# Side-chain replacements in a minibinder against SixA

The target was the bacterial phosphohistidine phosphatase SixA.

Target sequence: MARQLWLLRHAEAEPHGARADADRTLTARGERQAKTAGVALARLGVRFDAILSSPKSRARQTAEIAAAEWGSHERERLRIHAPLAGEFDATQARDAASEIAPDGRLLLVGHEPDLSRLIADLTGGQVDLKKGGLAAVRLEGLGGELALLGLGGELALLLRPRDLALIAGVPADGH

Starting binder sequence: MKHPPIALFKRDDEGRQRVYLIYIDRSVSDDEADEIIIEIVKGFIDDNYPSTVDIEEGKVIYRRR

Predicted starting complex, target first:
Amino acid sequence: MARQLWLLRHAEAEPHGARADADRTLTARGERQAKTAGVALARLGVRFDAILSSPKSRARQTAEIAAAEWGSHERERLRIHAPLAGEFDATQARDAASEIAPDGRLLLVGHEPDLSRLIADLTGGQVDLKKGGLAAVRLEGLGGELALLGLGGELALLLRPRDLALIAGVPADGH
Amino acid sequence: MKHPPIALFKRDDEGRQRVYLIYIDRSVSDDEADEIIIEIVKGFIDDNYPSTVDIEEGKVIYRRR
Repeated sequence: MARQLWLLRHAEAEPHGARADADRTLTARGERQAKTAGVALARLGVRFDAILSSPKSRARQTAEIAAAEWGSHERERLRIHAPLAGEFDATQARDAASEIAPDGRLLLVGHEPDLSRLIADLTGGQVDLKKGGLAAVRLEGLGGELALLGLGGELALLLRPRDLALIAGVPADGH
Repeated sequence: MKHPPIALFKRDDEGRQRVYLIYIDRSVSDDEADEIIIEIVKGFIDDNYPSTVDIEEGKVIYRRR
């Protein structure tokens, strides 16, 4: 199994202007989206070797709520990762991924447009990642000649909040 | 439709990224379909598919034994 990079966009948050951008928190719907993602990942049997969140409140809350469904071991692996706050790119993603085992899973919780740009840079896939949505990328040949020539990633799945709700066994509300 | 299509992705033999939709036989109950969908998604995560799953152009097809 190759290294996997999992990308979670923070869930629904307060509208712009409610408070300073970094401090905007999840809505009640956003909290349900984050929990649904956590339950869905648990049912898929996905476990993360590391979980990195943007320092912005909405991303941190999304990561914390989702990880609460996985047990204390994964919650203790959740860390704030300042570069995820903005302009996070493929070089930074590869650097973070190099810290885990060759067959490990890294979860990044962050923001658009950075996550979609990262997917495009790694895989060539042009996707629209929804709030509370999730993508998985299988990473190829990290640190080798192929990584220098062309990133080498394969998009494995793209799950909208409604897909996560189906997997979690809960109603899909509030698209 | 209780089970809207989930978009799954895999490179074909020529290296192109392809999108696949899950199709489940109408004889399969909704409860069985939920479990089958989870197993298909796990297969895409791990690149390891059960024998009851066929991957055709643009489709992931589950057939009852």

All structures, and every judgment of how a change affected binding, came from computation rather than measurement.

## The binder's helix and nearby loops

The first candidate, Q to L at position 17 in the third strand and K to I at position 42 in the helix, ranked lower than the start. Both replacements made polar sites hydrophobic, but neither design could be placed reliably on SixA, leaving no contacts to interpret.

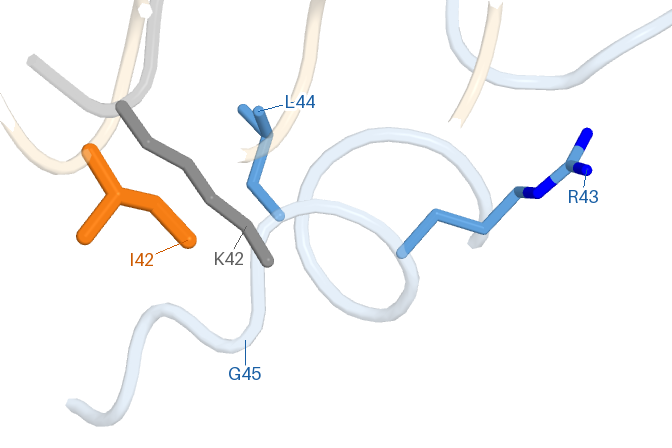
K to I at position 42 near target R43, L44 and G45, with the old side chain gray, the new one orange and target residues blue. Throughout, dashed lines are the polar contacts of just the one model drawn; some don't hold up in repeat predictions, and the text doesn't count them.

Changing V to L at position 41 and D to Y at position 46 was also predicted to weaken binding. Both helix side chains grew, but the binding mode remained uncertain, and the start stayed the current lead.

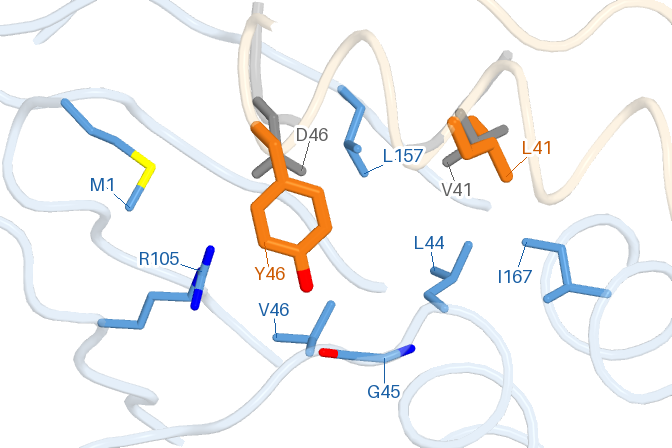
The replacements at positions 41 and 46, with target M1, L44, G45, V46, R105, L157 and I167.

With D to V at position 34 and D to A at position 47, the next candidate ranked far higher. A credible complex appeared, with the helix's V34 against target L166 and the following loop's A47 against target R138. Small nonpolar groups are probably easier to bury there than carboxylates, though neither replacement was isolated. Both were carried forward.

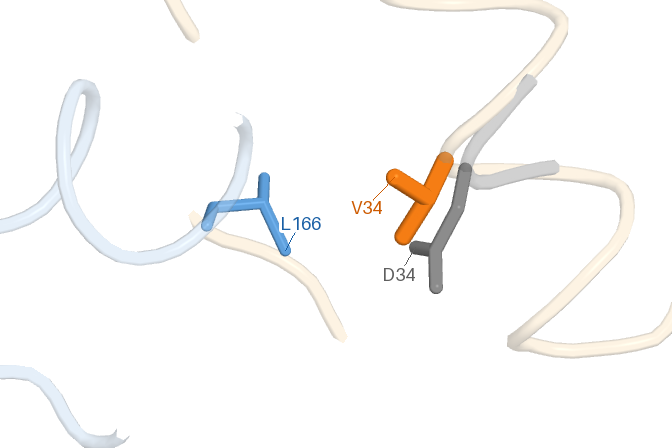
D to V at position 34, beside target L166.

Replacing D with R at position 13, in a loop, and F with I at position 44 was predicted to weaken binding sharply. In the current lead, D13 had no lasting contact, while F44 hydrogen-bonded through its backbone to target R138. The candidate no longer docked convincingly, perhaps because the aromatic ring had supported the binder's own helix.

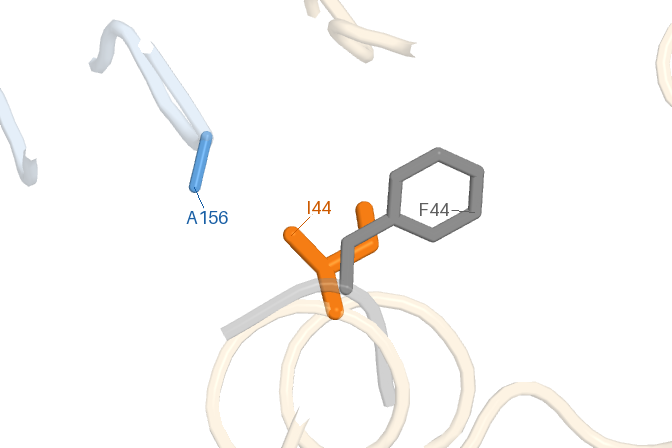
F to I at position 44, with target A156.

Two loop replacements, D to Q at position 13 and Y to H at position 49, ranked lower. Position 13 stayed clear of SixA, and histidine lost the tyrosine's glancing contact with target R138 and E154. The cost may have arisen nearby: binder D46 lost its bonds to target Q4 and R105, and the backbone of binder I45 switched from target R138 to R105.

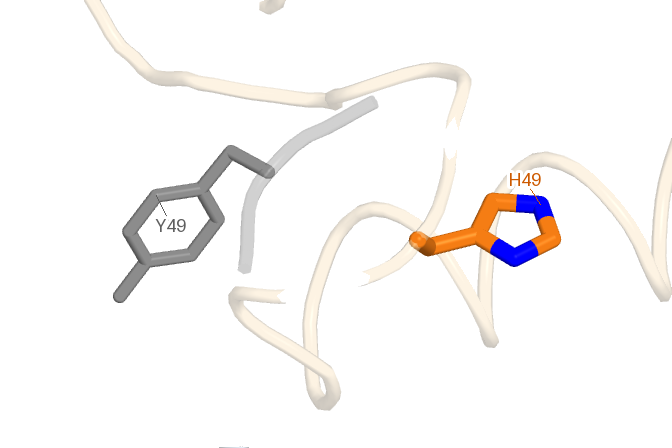
Y to H at position 49, with the old binder overlaid on the new pose and no target residue near enough to draw.

## The paired strand and the helix face

P to Y at position 4, in the first strand, together with R to K at position 11, in the second, was predicted to strengthen binding greatly, and this became the current lead. The contacts did not explain the gain. Binder P4 had rested on target R162, whereas Y4 only brushed L166. Lysine kept the contacts with target E154 but gave up those with T123, L146 and G153.

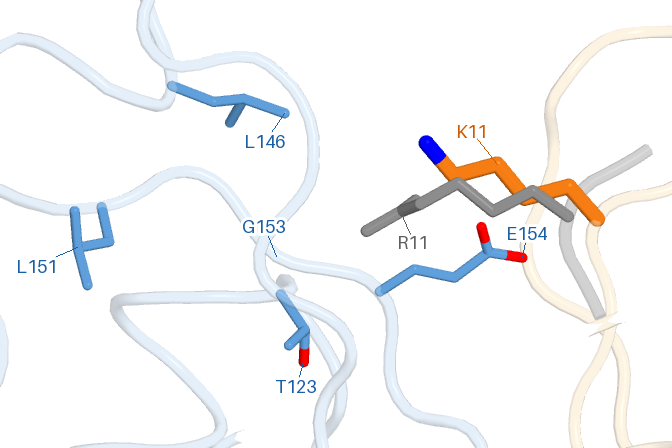
R to K at position 11, among target T123, L146, L151, G153 and E154.

In the helix, K to Y at position 42 with F to V at position 44 ranked far lower. Tyrosine scarcely reached target L44, where lysine had packed, and binder I45 came away from target L44 and L157. Valine kept the backbone bond to target R138, so looser hydrophobic packing seemed the likelier cause.

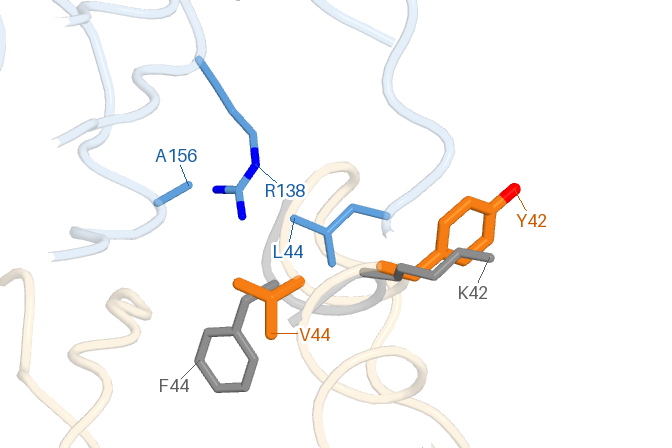
The replacements at positions 42 and 44, with target L44, R138 and A156.

Predicted binding was essentially unchanged by A to V at position 7 and F to L at position 9, and neither was kept. These second-strand residues still paired backbone to backbone with target L158 and A156. Valine added packing against target L158 while leucine lost it against L157, possibly an even trade.

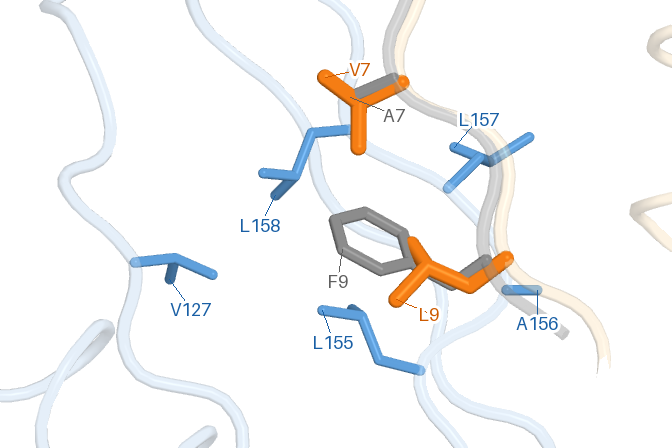
The replacements at positions 7 and 9, with target V127 and L155 through L158.

A candidate carrying K to S at position 10 and A to D at position 47 ranked far lower. Strand position 10 grazed target E154 either way. Despite its complementary charge, aspartate lost alanine's contact with target R138, and binder D46 lost its hydrogen bond to target Q4. This suggested that the site favored close packing over another acid.

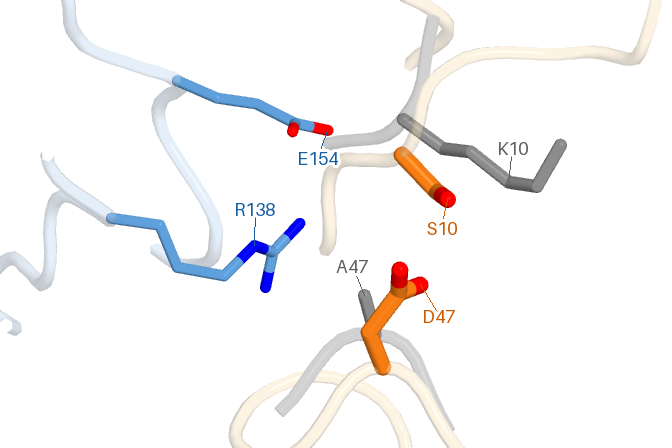
The replacements at positions 10 and 47, with target R138 and E154.

F to Q at position 9 plus D to E at position 46 was predicted to weaken binding substantially. Both residues kept their partners, but binder I38 and I45 lost their packing on target L44. A polar amide may have suited target L155 and L157 poorly, or the longer acid may have nudged the helix away.

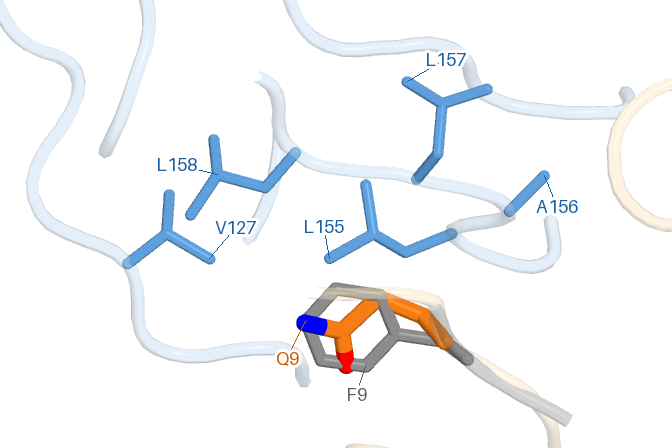
F to Q at position 9, with target V127 and L155 through L158.

The combination of K to R at position 11 and L to S at position 21 ranked higher and became the current lead. The restored arginine hydrogen-bonded to the backbone of target T123, and the backbone of binder I45 gained a bond to target R138. Position 21, in the third strand, had no stable target contact in either form. The guanidinium's reach offered a plausible explanation, although serine could have acted through the fold.

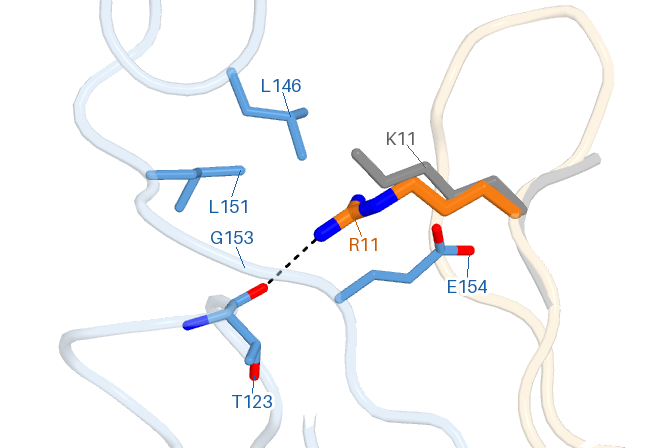
K to R at position 11, among target T123, L146, L151, G153 and E154.

## The hydrophobic patch and its polar rim

Pairing K to S at position 10 with V to Y at position 34 lowered the ranking. Serine, like lysine, just touched target E154. Valine had lightly met target R43, L166 and I167; tyrosine settled onto L166, while binder I37 lost that contact and binder I38 left target R43. The larger ring may have displaced its helix neighbors.

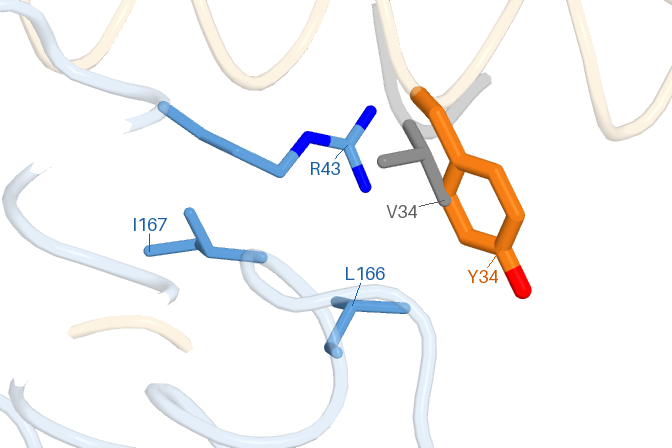
V to Y at position 34, with target R43, L166 and I167.

F to Y at position 9 and I to F at position 37 ranked about level with the current lead, which stayed in place. Tyrosine preserved the strand contacts, and binder F37 reached target I167 as well as L166. Binder I38, however, lost its packing on target R43 and L44, perhaps cancelling the benefit.

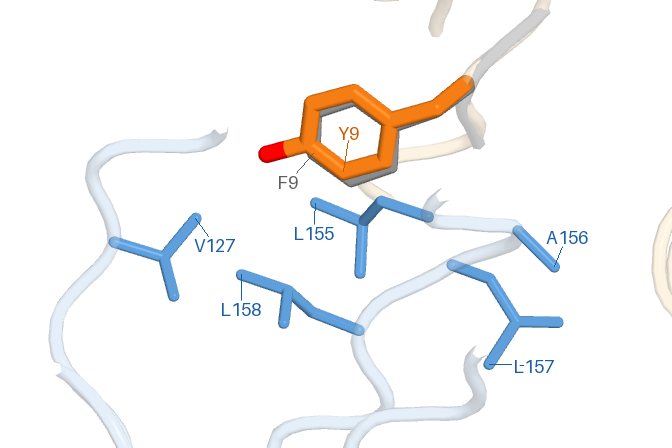
F to Y at position 9, with target V127 and L155 through L158.

Much weaker binding was predicted for Y to W at position 4 with D to P at position 46. Either aromatic residue lay against target L166, but proline lost the hydrogen bond to target Q4 and the salt bridge with R105. Lacking an amide hydrogen, it may also have distorted the helix, consistent with contacts lost by binder I37, I38 and I45.

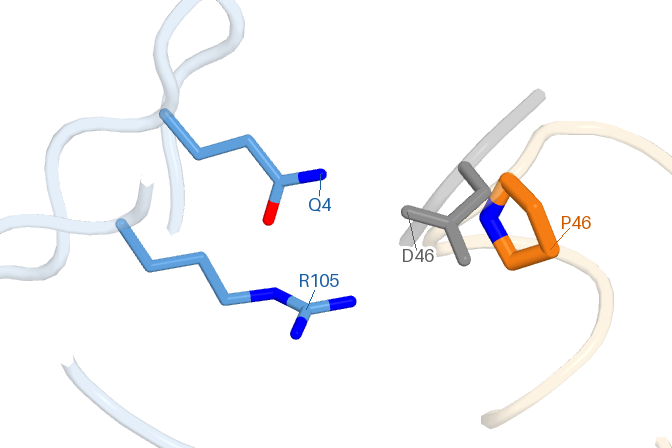
D to P at position 46, with target Q4 and R105.

K to R at position 42 and I to V at position 45 left the ranking about the same and were not retained. Arginine added hydrogen bonds to the backbone of target L44 and G45 but approached the like charge of R105. The shorter valine held target W6 and L157 while losing L44 and Q4. Gains and losses apparently balanced.

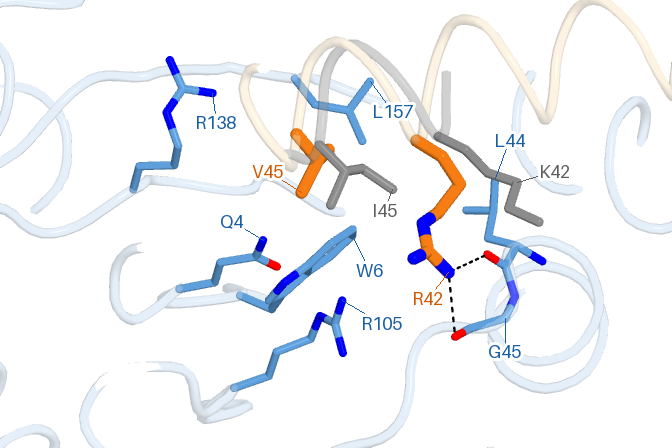
The replacements at positions 42 and 45, with target Q4, W6, L44, G45, R105, R138 and L157.

The candidate with E to R at position 35 and Y to R at position 49 ranked lower. The helix's E35 had formed a salt bridge with target R43, and the loop's Y49 had skimmed target R138. Neither new arginine found a lasting partner, plausibly because both faced positive charge.

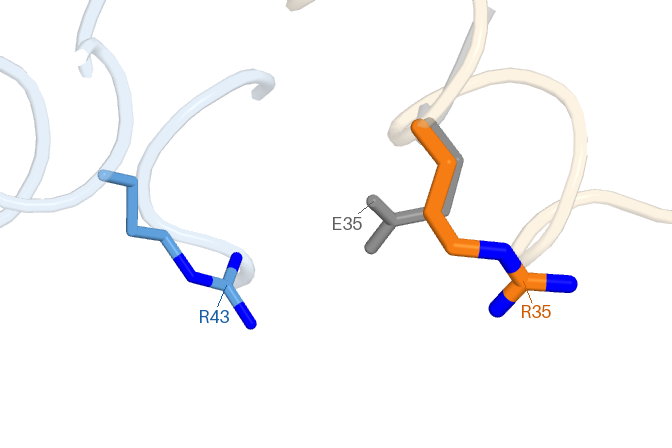
E to R at position 35, beside target R43.

## The interface as a whole

The best design overall was the candidate that restored R11 and introduced S21. It ranked far above the start, differing from it by Y4, S21, V34 and A47.

Final binder sequence: MKHYPIALFKRDDEGRQRVYSIYIDRSVSDDEAVEIIIEIVKGFIDANYPSTVDIEEGKVIYRRR

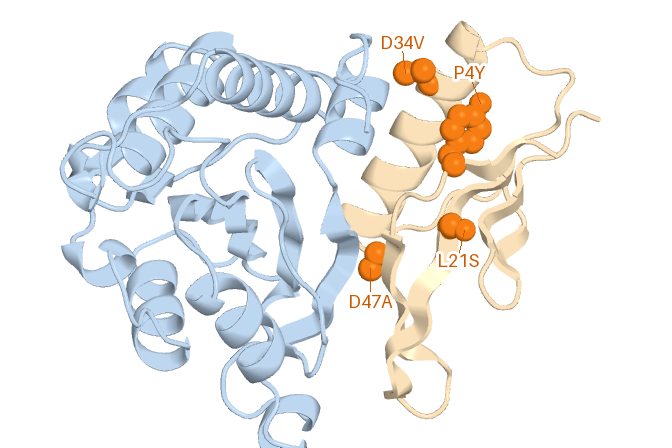
The final complex, with the target pale blue, the binder pale orange and side chains that differ from the start as orange spheres.

The predictions favored a binder that engaged SixA with both a strand and a helix. Binder positions 7 and 9 paired with the backbone of target L158 and A156. Position 7 accepted alanine or valine, and position 9 an aromatic residue or leucine. Arginine at position 11 extended the hydrogen bonding to target T123.

On the helix, the favored pattern placed hydrophobic side chains at positions 37, 38, 41 and 45 over target W6, L44, L157, L166 and I167, with lysine or arginine at position 42. Around them, binder E35 and D46 met target R43 and R105, a small A47 lay against target R138, and binder Y4 rested on target L166.

Lower-ranked candidates suggested avoiding acid at position 47, bulk at 34, positive charge at 35, glutamine at 9, and any loss of binder F44 or D46. Because the replacements came in pairs, each of these single-position preferences remained an inference from the predictions.